# A nanobody against a DUF2141 domain protein

The surface this nanobody covers is a patch of strands and neighbouring loops on a DUF2141 domain-containing protein from a Deltaproteobacteria bacterium. It offers exposed strand backbone, serines, cysteines, aromatic rings and acidic side chains. All the structures and binding outcomes here are computed, and none is measured.

Target sequence: MNPASRTIAVIALAAATASPSVSCSVFEDRVSLLNCGAIATATGTRRVRTETDCDENLRIEIQDVPRGLYAVLVDGVDRGTIHVKGRREGELEFDTSPKGDQLPLDFDPFGHVDIAVRSGPAILSLDQCAAP

Starting nanobody: DVQLVESGGGSVQAGGSLRLSCAASGRIDSSYIMAWFRQAPGKEREFVVAISLGYGRTSYADSVKGRFTISVDNAKDTVYLQMNSLKPEDTAVYYCAAKEGWSIGGYEYDYWGLGTQVTVSS

In silico complex, binder last:
């Protein structure tokens, strides 16, 4: 008795139009945030980056601030929270292909940035602090 | 509403150069991304190049990188495509496209021109 092996191969002609590979210009815009006065020691940076594979990234870093929760606002919208612990520093990172603790970058990363303690005025801002 | 009009297409021998123009009417500002696509007969439309008007970030299909250069004349609301070292496989209708957005890596565009023919002879 010969066992007949039947393999039903559905050869779909894959739509084999390979999309062209794409490269982006490497780009980085790193800016120091202005200290708005509420926490005299506070510093921070905003970094926007584009990689050659066209991955795009926003990173907000703050230093020399008390422990606590700091809201990151971009164009007035709360995009997430930096949790500052004993090292008096923290970061929040957004990416178009998020990994680890990165949040999705689905908003304009070039917008105005404010960093604020909850319910308080901005402690750090991108271009200008709010007028009194 | 943005309207796009391409010009500068034509016929050239392989190894030659052409410069395409895309005139934009309506409000174009730093919040826009402009792109060129192309479509050869019997093929799907393919991406060629894009530029962000805000920061000048660019994206190139690898098949044209180093041969094609995108640029912008903000005073005239015009985008250019300088095409050098042209090959027969560059023969296509070239379309200008625009979108309001920030991501240079996305390929969905809202506004399209009618296209201009580029023919590269062997």
């Amino acid at each position: 008795m010969n066992p007949a092996s039947r393999t039903i191969a559905v050869i779909a002609l894959a739509a084999a139009t390979a999309s062209p590979s794409v490269s982006c210009s490497v780009f980085e815009d790193r800016v120091s945030l202005l200290n708005c006065g509420a926490i005299a020691t506070a510093t921070g940076t905003r970094r926007v980056r584009t990689e050659t594979d066209c991955d795009e990234n926003l990173r907000i870093e703050i230093q020399d601030v008390p422990r606590g929760l700091y809201a990151v606002l971009v164009d007035g919208v709360d995009r997430g929270t930096i949790h500052v612990k004993g090292r008096r520093e923290g970061e929040l990172e957004f990416d178009t292909s998020p990994k680890g603790d990165q949040l999705p970058l689905d908003f304009d990363p070039f917008g105005h940035v404010d960093i604020a303690v909850r319910s308080g005025p901005a402690i750090l801002s991108l271009d200008q602090c709010a007028a009194p | 509403d943005v309207q796009l009009v391409e010009s500068g297409g034509g016929s050239v021998q392989a190894g030659g150069s052409l410069r395409l123009s895309c005139a934009a009417s309506g409000r174009i500002d730093s919040s826009y991304i402009m792109a060129w696509f192309r479509q050869a007969p019997g093929k799907e439309r393919e991406f060629v190049v894009a530029i962000s008007l805000g920061y000048g970030r660019t994206s190139y299909a690898d098949s044209v990188k180093g041969r094609f250069t995108i640029s912008v004349d903000n005073a005239k609301d015009t985008v250019y495509l300088q095409m050098n070292s042209l090959k027969p496989e560059d023969t296509a209708v070239y379309y200008c496209a625009a979108k309001e957005g920030w991501s240079i890596g996305g390929y969905e565009y809202d506004y399209w021109g009618l296209g201009t023919q580029v023919t590269v002879s062997s």

Numbering runs sequentially along each chain and follows no antibody scheme. In the starting model, binder residues 58 to 62 run alongside target Ser21 to Ser25, making backbone hydrogen bonds. Tyr55 and Arg57 of the binder's CDR2 lie against target Phe27 and Phe110, while Trp102 and Ser103 of CDR3 reach target Glu56. In each round, a script makes replacements in the baseline, meaning the best design so far.

## The binder's loops and the target's aromatic residues

Round 1 combines T58Q and W102V, which appear to impair predicted binding severely. In the baseline, binder Thr58 hydrogen-bonds to target Ser25, and binder Trp102 spreads across target Glu56, Leu105, Phe107, Asp108 and Pro109. The variant cannot be placed reliably. Valine probably covers too little of that broad surface, though the two replacements cannot be separated.

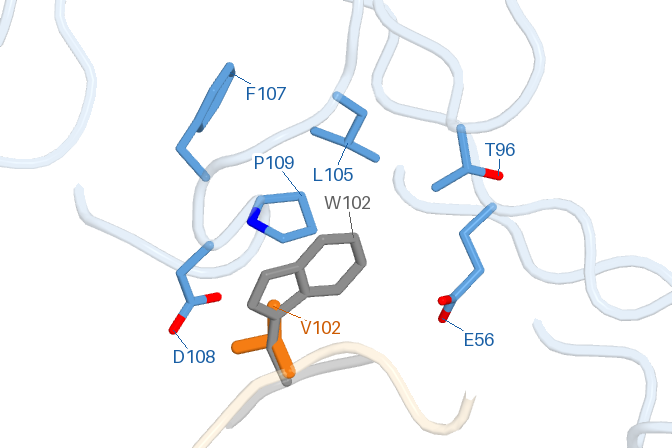
W102V, with the variant laid onto the earlier pose, near target Glu56, Leu105 and Phe107; in the close-ups the old side chain is gray, the new one orange and target residues blue. Only one of the repeated predictions is pictured each time, with dashes for its possible hydrogen bonds; the description keeps to bonds found in a majority of the models.

In round 2, Y55H with G105A makes the binder superior to the baseline in predicted binding. Binder His55 lies against target Phe27 and Phe110 as tyrosine did, and binder Ala105 only grazes target Cys54. Binder Arg57 even loses its hydrogen bond to target Thr50, so the contacts do not explain the gain. Both replacements carry forward.

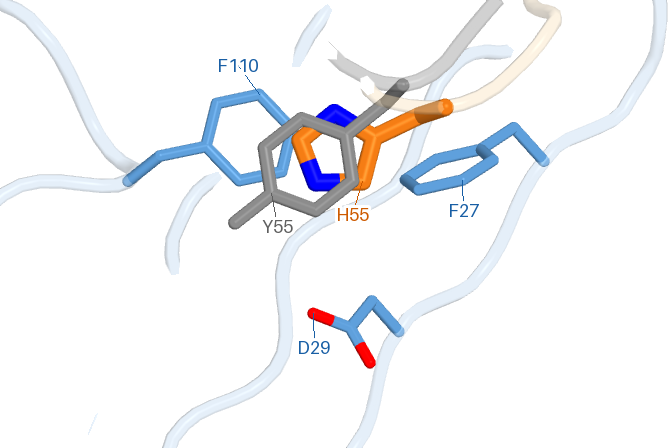
Y55H beside target Phe27, Asp29 and Phe110.

Where H55V and W102K are made, in round 3, predicted affinity falls steeply. The pair removes the binder ring facing target Phe27 and Phe110 as well as the one facing target Leu105 to Pro109, and no dependable complex emerges. Lysine might seem to suit the nearby acids, but a flexible chain is probably a poor substitute for a flat indole.

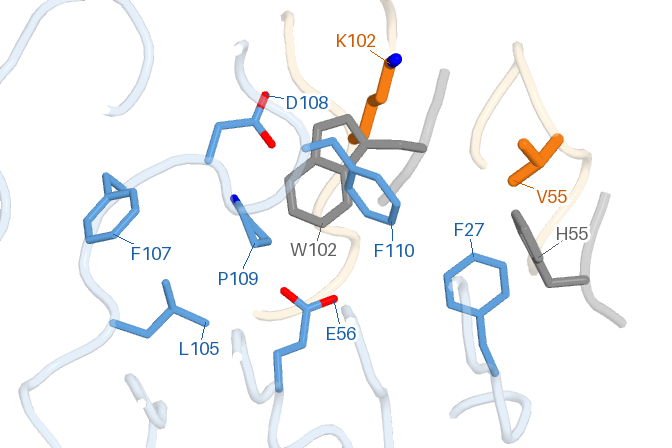
W102K and H55V among target Phe27, Glu56, Phe107 and Phe110.

The predicted outcome for round 4, D29S, is a wash. This CDR1 position has no consistent contact with the target as either aspartate or serine, which fits the result. Binder Ser59 loses its contact with target Cys24 at no evident cost, and the baseline stays.

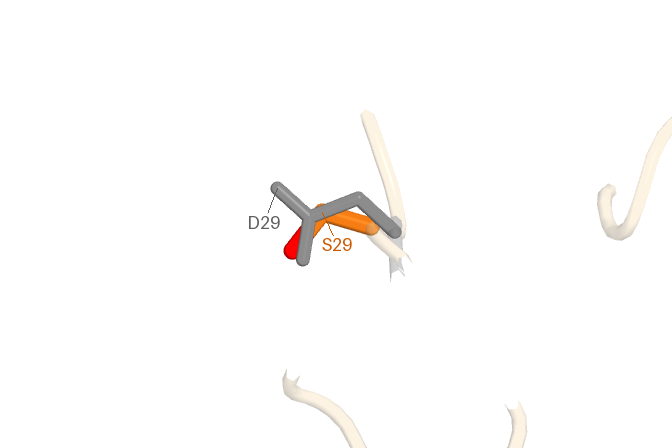
D29S, with the old binder laid onto the new pose and no target residue near enough to draw.

Round 5 brings G56S and R57L, which appear to damage modelled binding badly. Binder Gly56 only brushes target Ser25, but binder Arg57 rests against target Phe27 and Phe110 and forms a salt bridge with target Glu56. The variant has no trustworthy placement. Leucine cannot supply the charge, and serine may restrict a loop that needs glycine's freedom.

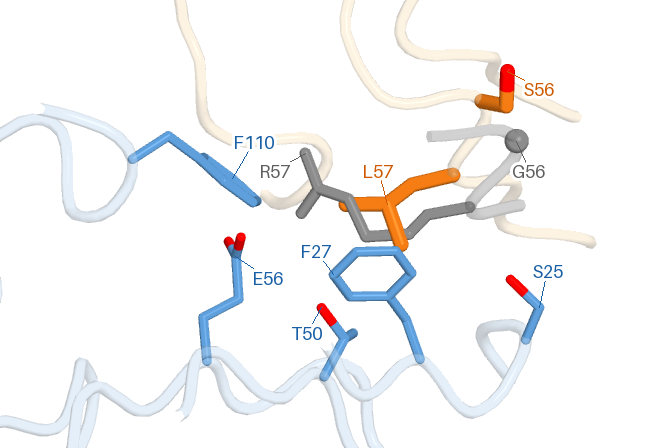
R57L and G56S near target Ser25, Phe27, Glu56 and Phe110.

## Around the target's Cys24, Cys54 and Glu56

In round 6, S59T with Y107H leaves the binder far inferior to the baseline in predicted binding. Binder Thr59 meets target Cys24 as serine did, and binder position 107 makes only glancing contact with target Val22 before and after. The contacts offer no explanation for so large a drop.

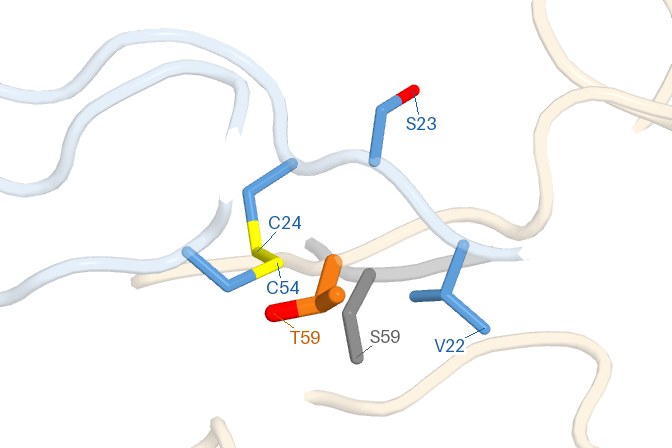
S59T beside target Val22, Ser23, Cys24 and Cys54.

With S103Q in round 7, predicted affinity climbs. Binder Ser103 donated a hydrogen bond to target Glu56, whereas glutamine finds no lasting partner. Meanwhile, binder Ala105 now sits firmly against target Cys54. The loop may settle better in this form, and the serine's hydrogen bond is evidently dispensable in the model. Gln103 joins the baseline.

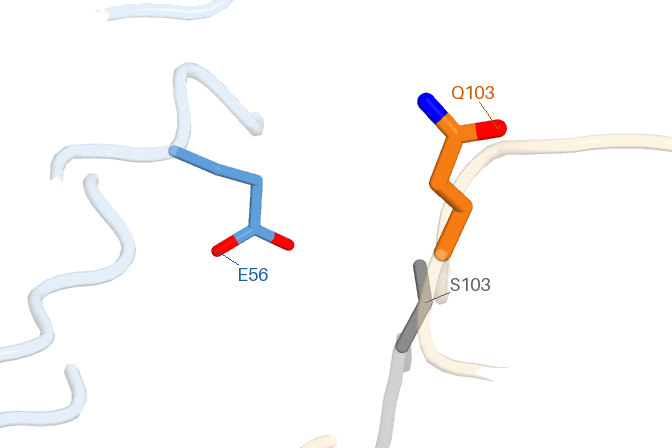
S103Q near target Glu56.

For round 8, G54D with A105G, the predicted result is a loss. Binder Asp54 just reaches target Phe110, where glycine had no regular contact, and binder Gly105 gives up alanine's contact with target Cys54. Either the missing methyl group or a new negative charge beside a nonpolar ring could be responsible.

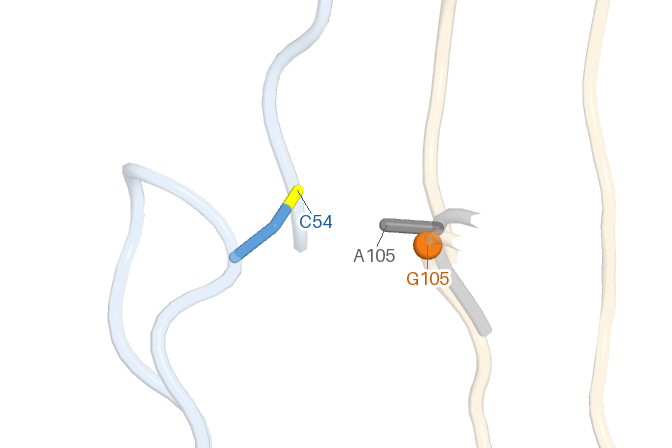
A105G near target Cys54.

Round 9 pairs S59T with A105L, and these appear to weaken predicted binding greatly. Binder Thr59 keeps the contact with target Cys24, and binder Leu105 reaches target Val22 as well as Cys54. However, the nanobody shifts on the target, and its Tyr107 leaves target Val22. Leucine may crowd the site, but S59T also featured in round 6 and is an equally plausible cause.

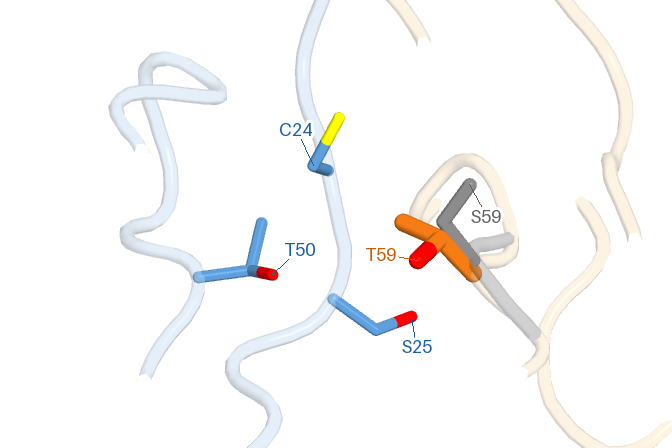
S59T, with the old binder laid onto the new pose, near target Cys24, Ser25 and Thr50.

## The acidic residues and their neighbours

In round 10, R57S with S59V makes the binder's expected binding far poorer than the baseline's. No credible arrangement of the complex is found. Serine at binder position 57 lacks the length and charge that let arginine reach target Phe110 and Glu56. Valine at binder position 59 puts a branched side chain where serine met target Cys24, which may add to the cost.

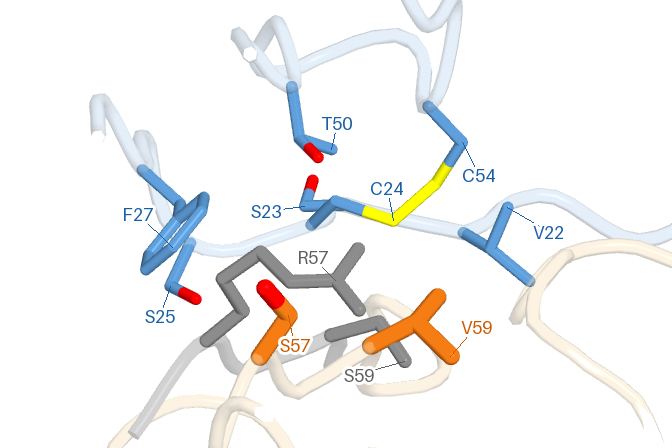
R57S and S59V near target Cys24, Ser25, Phe27 and Thr50.

When W102N is made alone, in round 11, predicted affinity drops sharply. Binder Asn102 hydrogen-bonds to target Asp108 and touches Phe110, but gives up tryptophan's contacts with target Glu56, Leu105, Phe107 and Pro109. Binder Arg57 and Ile104 gain hydrogen bonds to target Thr50 and Glu56 respectively, while binder Ser59, Ala105 and Tyr107 lose their contacts. New polar bonds apparently cannot repay the loss of a broad, largely nonpolar contact.

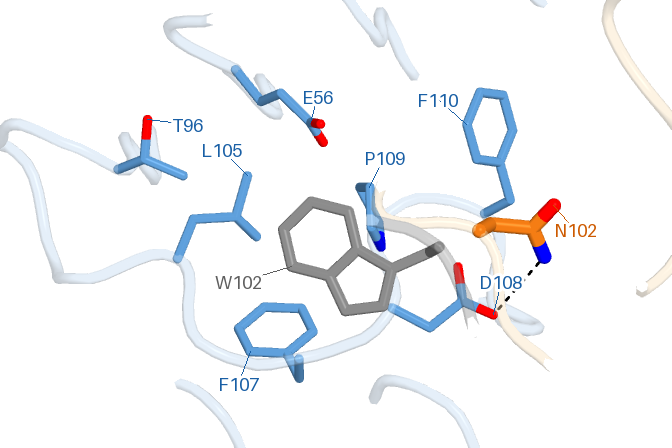
W102N among target Glu56, Leu105, Phe107, Asp108, Pro109 and Phe110.

The computed outcome of round 12, R57E with A105K, is a heavy loss. The model gives no reliable position for the variant. Glutamate replaces the binder's salt bridge to target Glu56 with a like charge, and lysine puts a long, charged chain where alanine met target Cys54. Both are plausible liabilities.

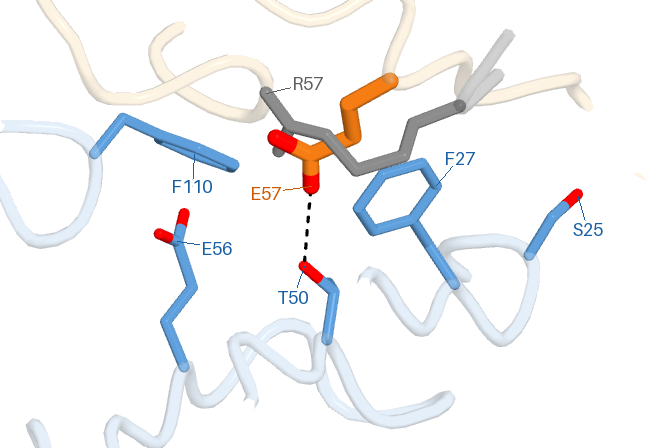
R57E near target Phe27, Thr50, Glu56 and Phe110.

## The paired strands and their flanks

Round 13 introduces H55M and A105Y, which appear to impair predicted binding. Binder Met55 still meets target Phe27 and Phe110, and binder Tyr105 still meets target Cys54. Elsewhere, binder Ile104 gains contact with target Cys24 as binder Tyr107 loses target Val22. These changes do little to explain the decline, although the missing ring at 55 or the bulk at 105 might.

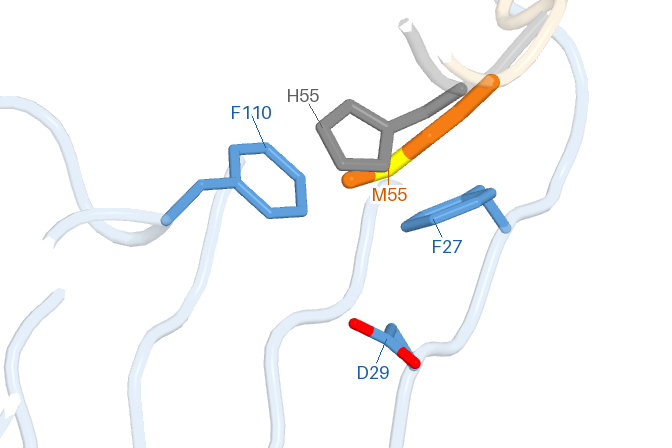
H55M beside target Phe27, Asp29 and Phe110.

In round 14, T58L with A105V makes the binder better than the baseline in modelled binding. Binder Leu58 retains the backbone-to-backbone hydrogen bond with target Ser25 and trades threonine's other hydrogen bonds for side-chain packing there. Binder Val105 stays against target Cys54, and binder Ile104 gains target Cys24. The binder's Ser59 and Tyr107 loosen from target Cys24 and Val22 respectively. A snugger nonpolar fit is a reasonable inference, though neither replacement can claim it alone. Both carry forward.

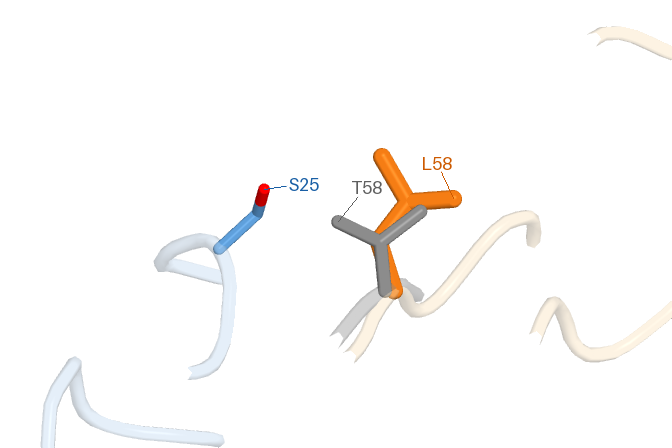
T58L beside target Ser25.

With L58I and V105A in round 15, predicted affinity slips. Binder Ile58 keeps the strand pairing and adds a backbone hydrogen bond to target Ser25, but loses leucine's packing against it. Binder Ala105 still touches target Cys54, with a smaller side chain. Reduced nonpolar contact at either position could account for the result.

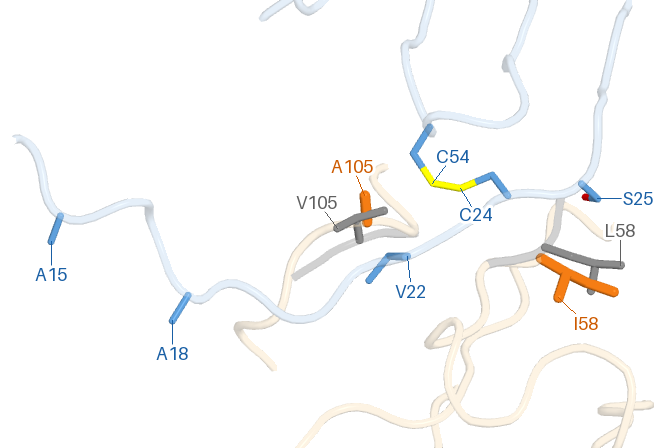
L58I and V105A near target Val22, Cys24, Ser25 and Cys54.

The prediction for round 16, R57S on its own, is a large loss. Binder Ser57 keeps contact with target Phe27, but loses both Phe110 and the salt bridge to Glu56. Binder Ile104 also comes away from target Cys24. The arginine clearly matters in the model, though its charge and its bulk disappear together here.

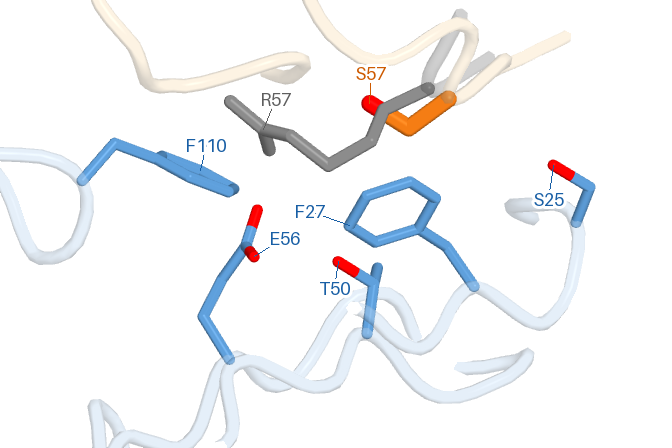
R57S near target Phe27, Thr50, Glu56 and Phe110.

Round 17 makes R57F, which appears to reduce predicted binding drastically. Binder Phe57 touches target Phe27 and Phe110, just as arginine did, but cannot form the salt bridge. Binder Leu58 exchanges its packing against target Ser25 for a backbone hydrogen bond, and binder Ile104 loses target Cys24. Since covering the aromatic rings is not enough, the charge pairing with target Glu56 is probably central to arginine's role.

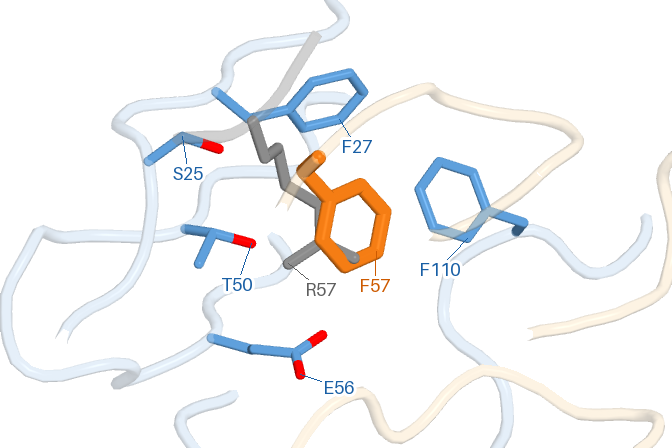
R57F near target Phe27, Thr50, Glu56 and Phe110.

In round 18, S59Y makes the binder inferior to the baseline in predicted binding. Binder Ser59 only skims target Val22, Ser23 and Cys24, whereas tyrosine presses against target Val22, Cys24 and Cys54. Binder Leu58 gains a backbone hydrogen bond to target Ser25, but binder Phe47 loses target Val22. The new ring may simply displace an existing contact instead of improving the fit.

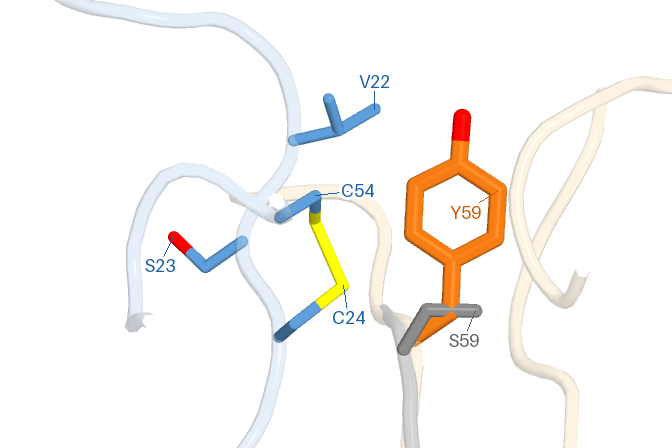
S59Y among target Val22, Ser23, Cys24 and Cys54.

## The whole interface

The best design overall comes from round 14 and differs from the start by Y55H, T58L, S103Q and G105V. Its predicted binding is far better than the starting nanobody's, and its interface is modelled with confidence.

Final nanobody: DVQLVESGGGSVQAGGSLRLSCAASGRIDSSYIMAWFRQAPGKEREFVVAISLGHGRLSYADSVKGRFTISVDNAKDTVYLQMNSLKPEDTAVYYCAAKEGWQIVGYEYDYWGLGTQVTVSS

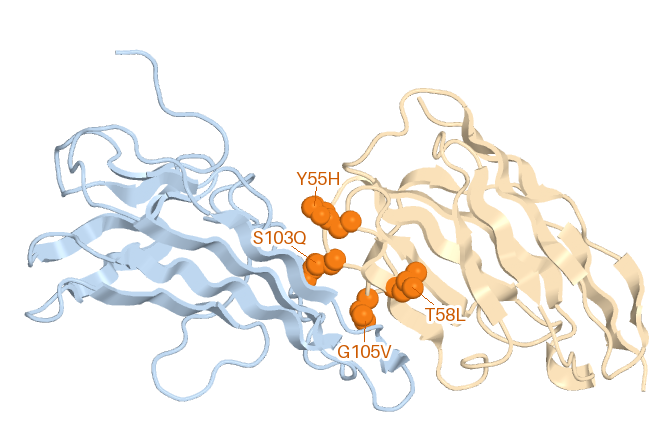
The final complex, with the target pale blue, the binder pale orange and side chains that differ from the start shown as orange spheres.

The predictions favor keeping the binder's Arg57 and Trp102 above all. Position 57 seems to need a long, positive side chain that lies against target Phe27 and Phe110 while pairing with Glu56. Position 102 seems to need a broad aromatic surface spanning target Glu56, Leu105 and Phe107 to Pro109. Every variant that changes either fares far worse.

The favored design also pairs its backbone with target Ser21, Ser23 and Ser25 through binder Asp62, Tyr60 and Leu58. Binder Phe47 and Lys65 support that strand at target Val22 and Ser23, and binder Ile104 meets target Cys24. Of these, only position 58 is varied.

Around that core, the predictions lean toward histidine at binder position 55 against the target's phenylalanines, leucine at 58 against target Ser25, and a compact nonpolar residue such as valine at 105 against target Cys54. Those preferences all come from paired replacements and remain tentative. Glutamine at binder position 103 helps when introduced alone, despite having no persistent target contact.

The predictions argue against removing or reversing the charge at binder position 57 and against shrinking the ring at 102. They also discourage enlarging binder Ser59 and, less certainly, placing long or bulky side chains at 105. Extra hydrogen bonds or contacts are not favored in themselves when they come at the expense of this arrangement.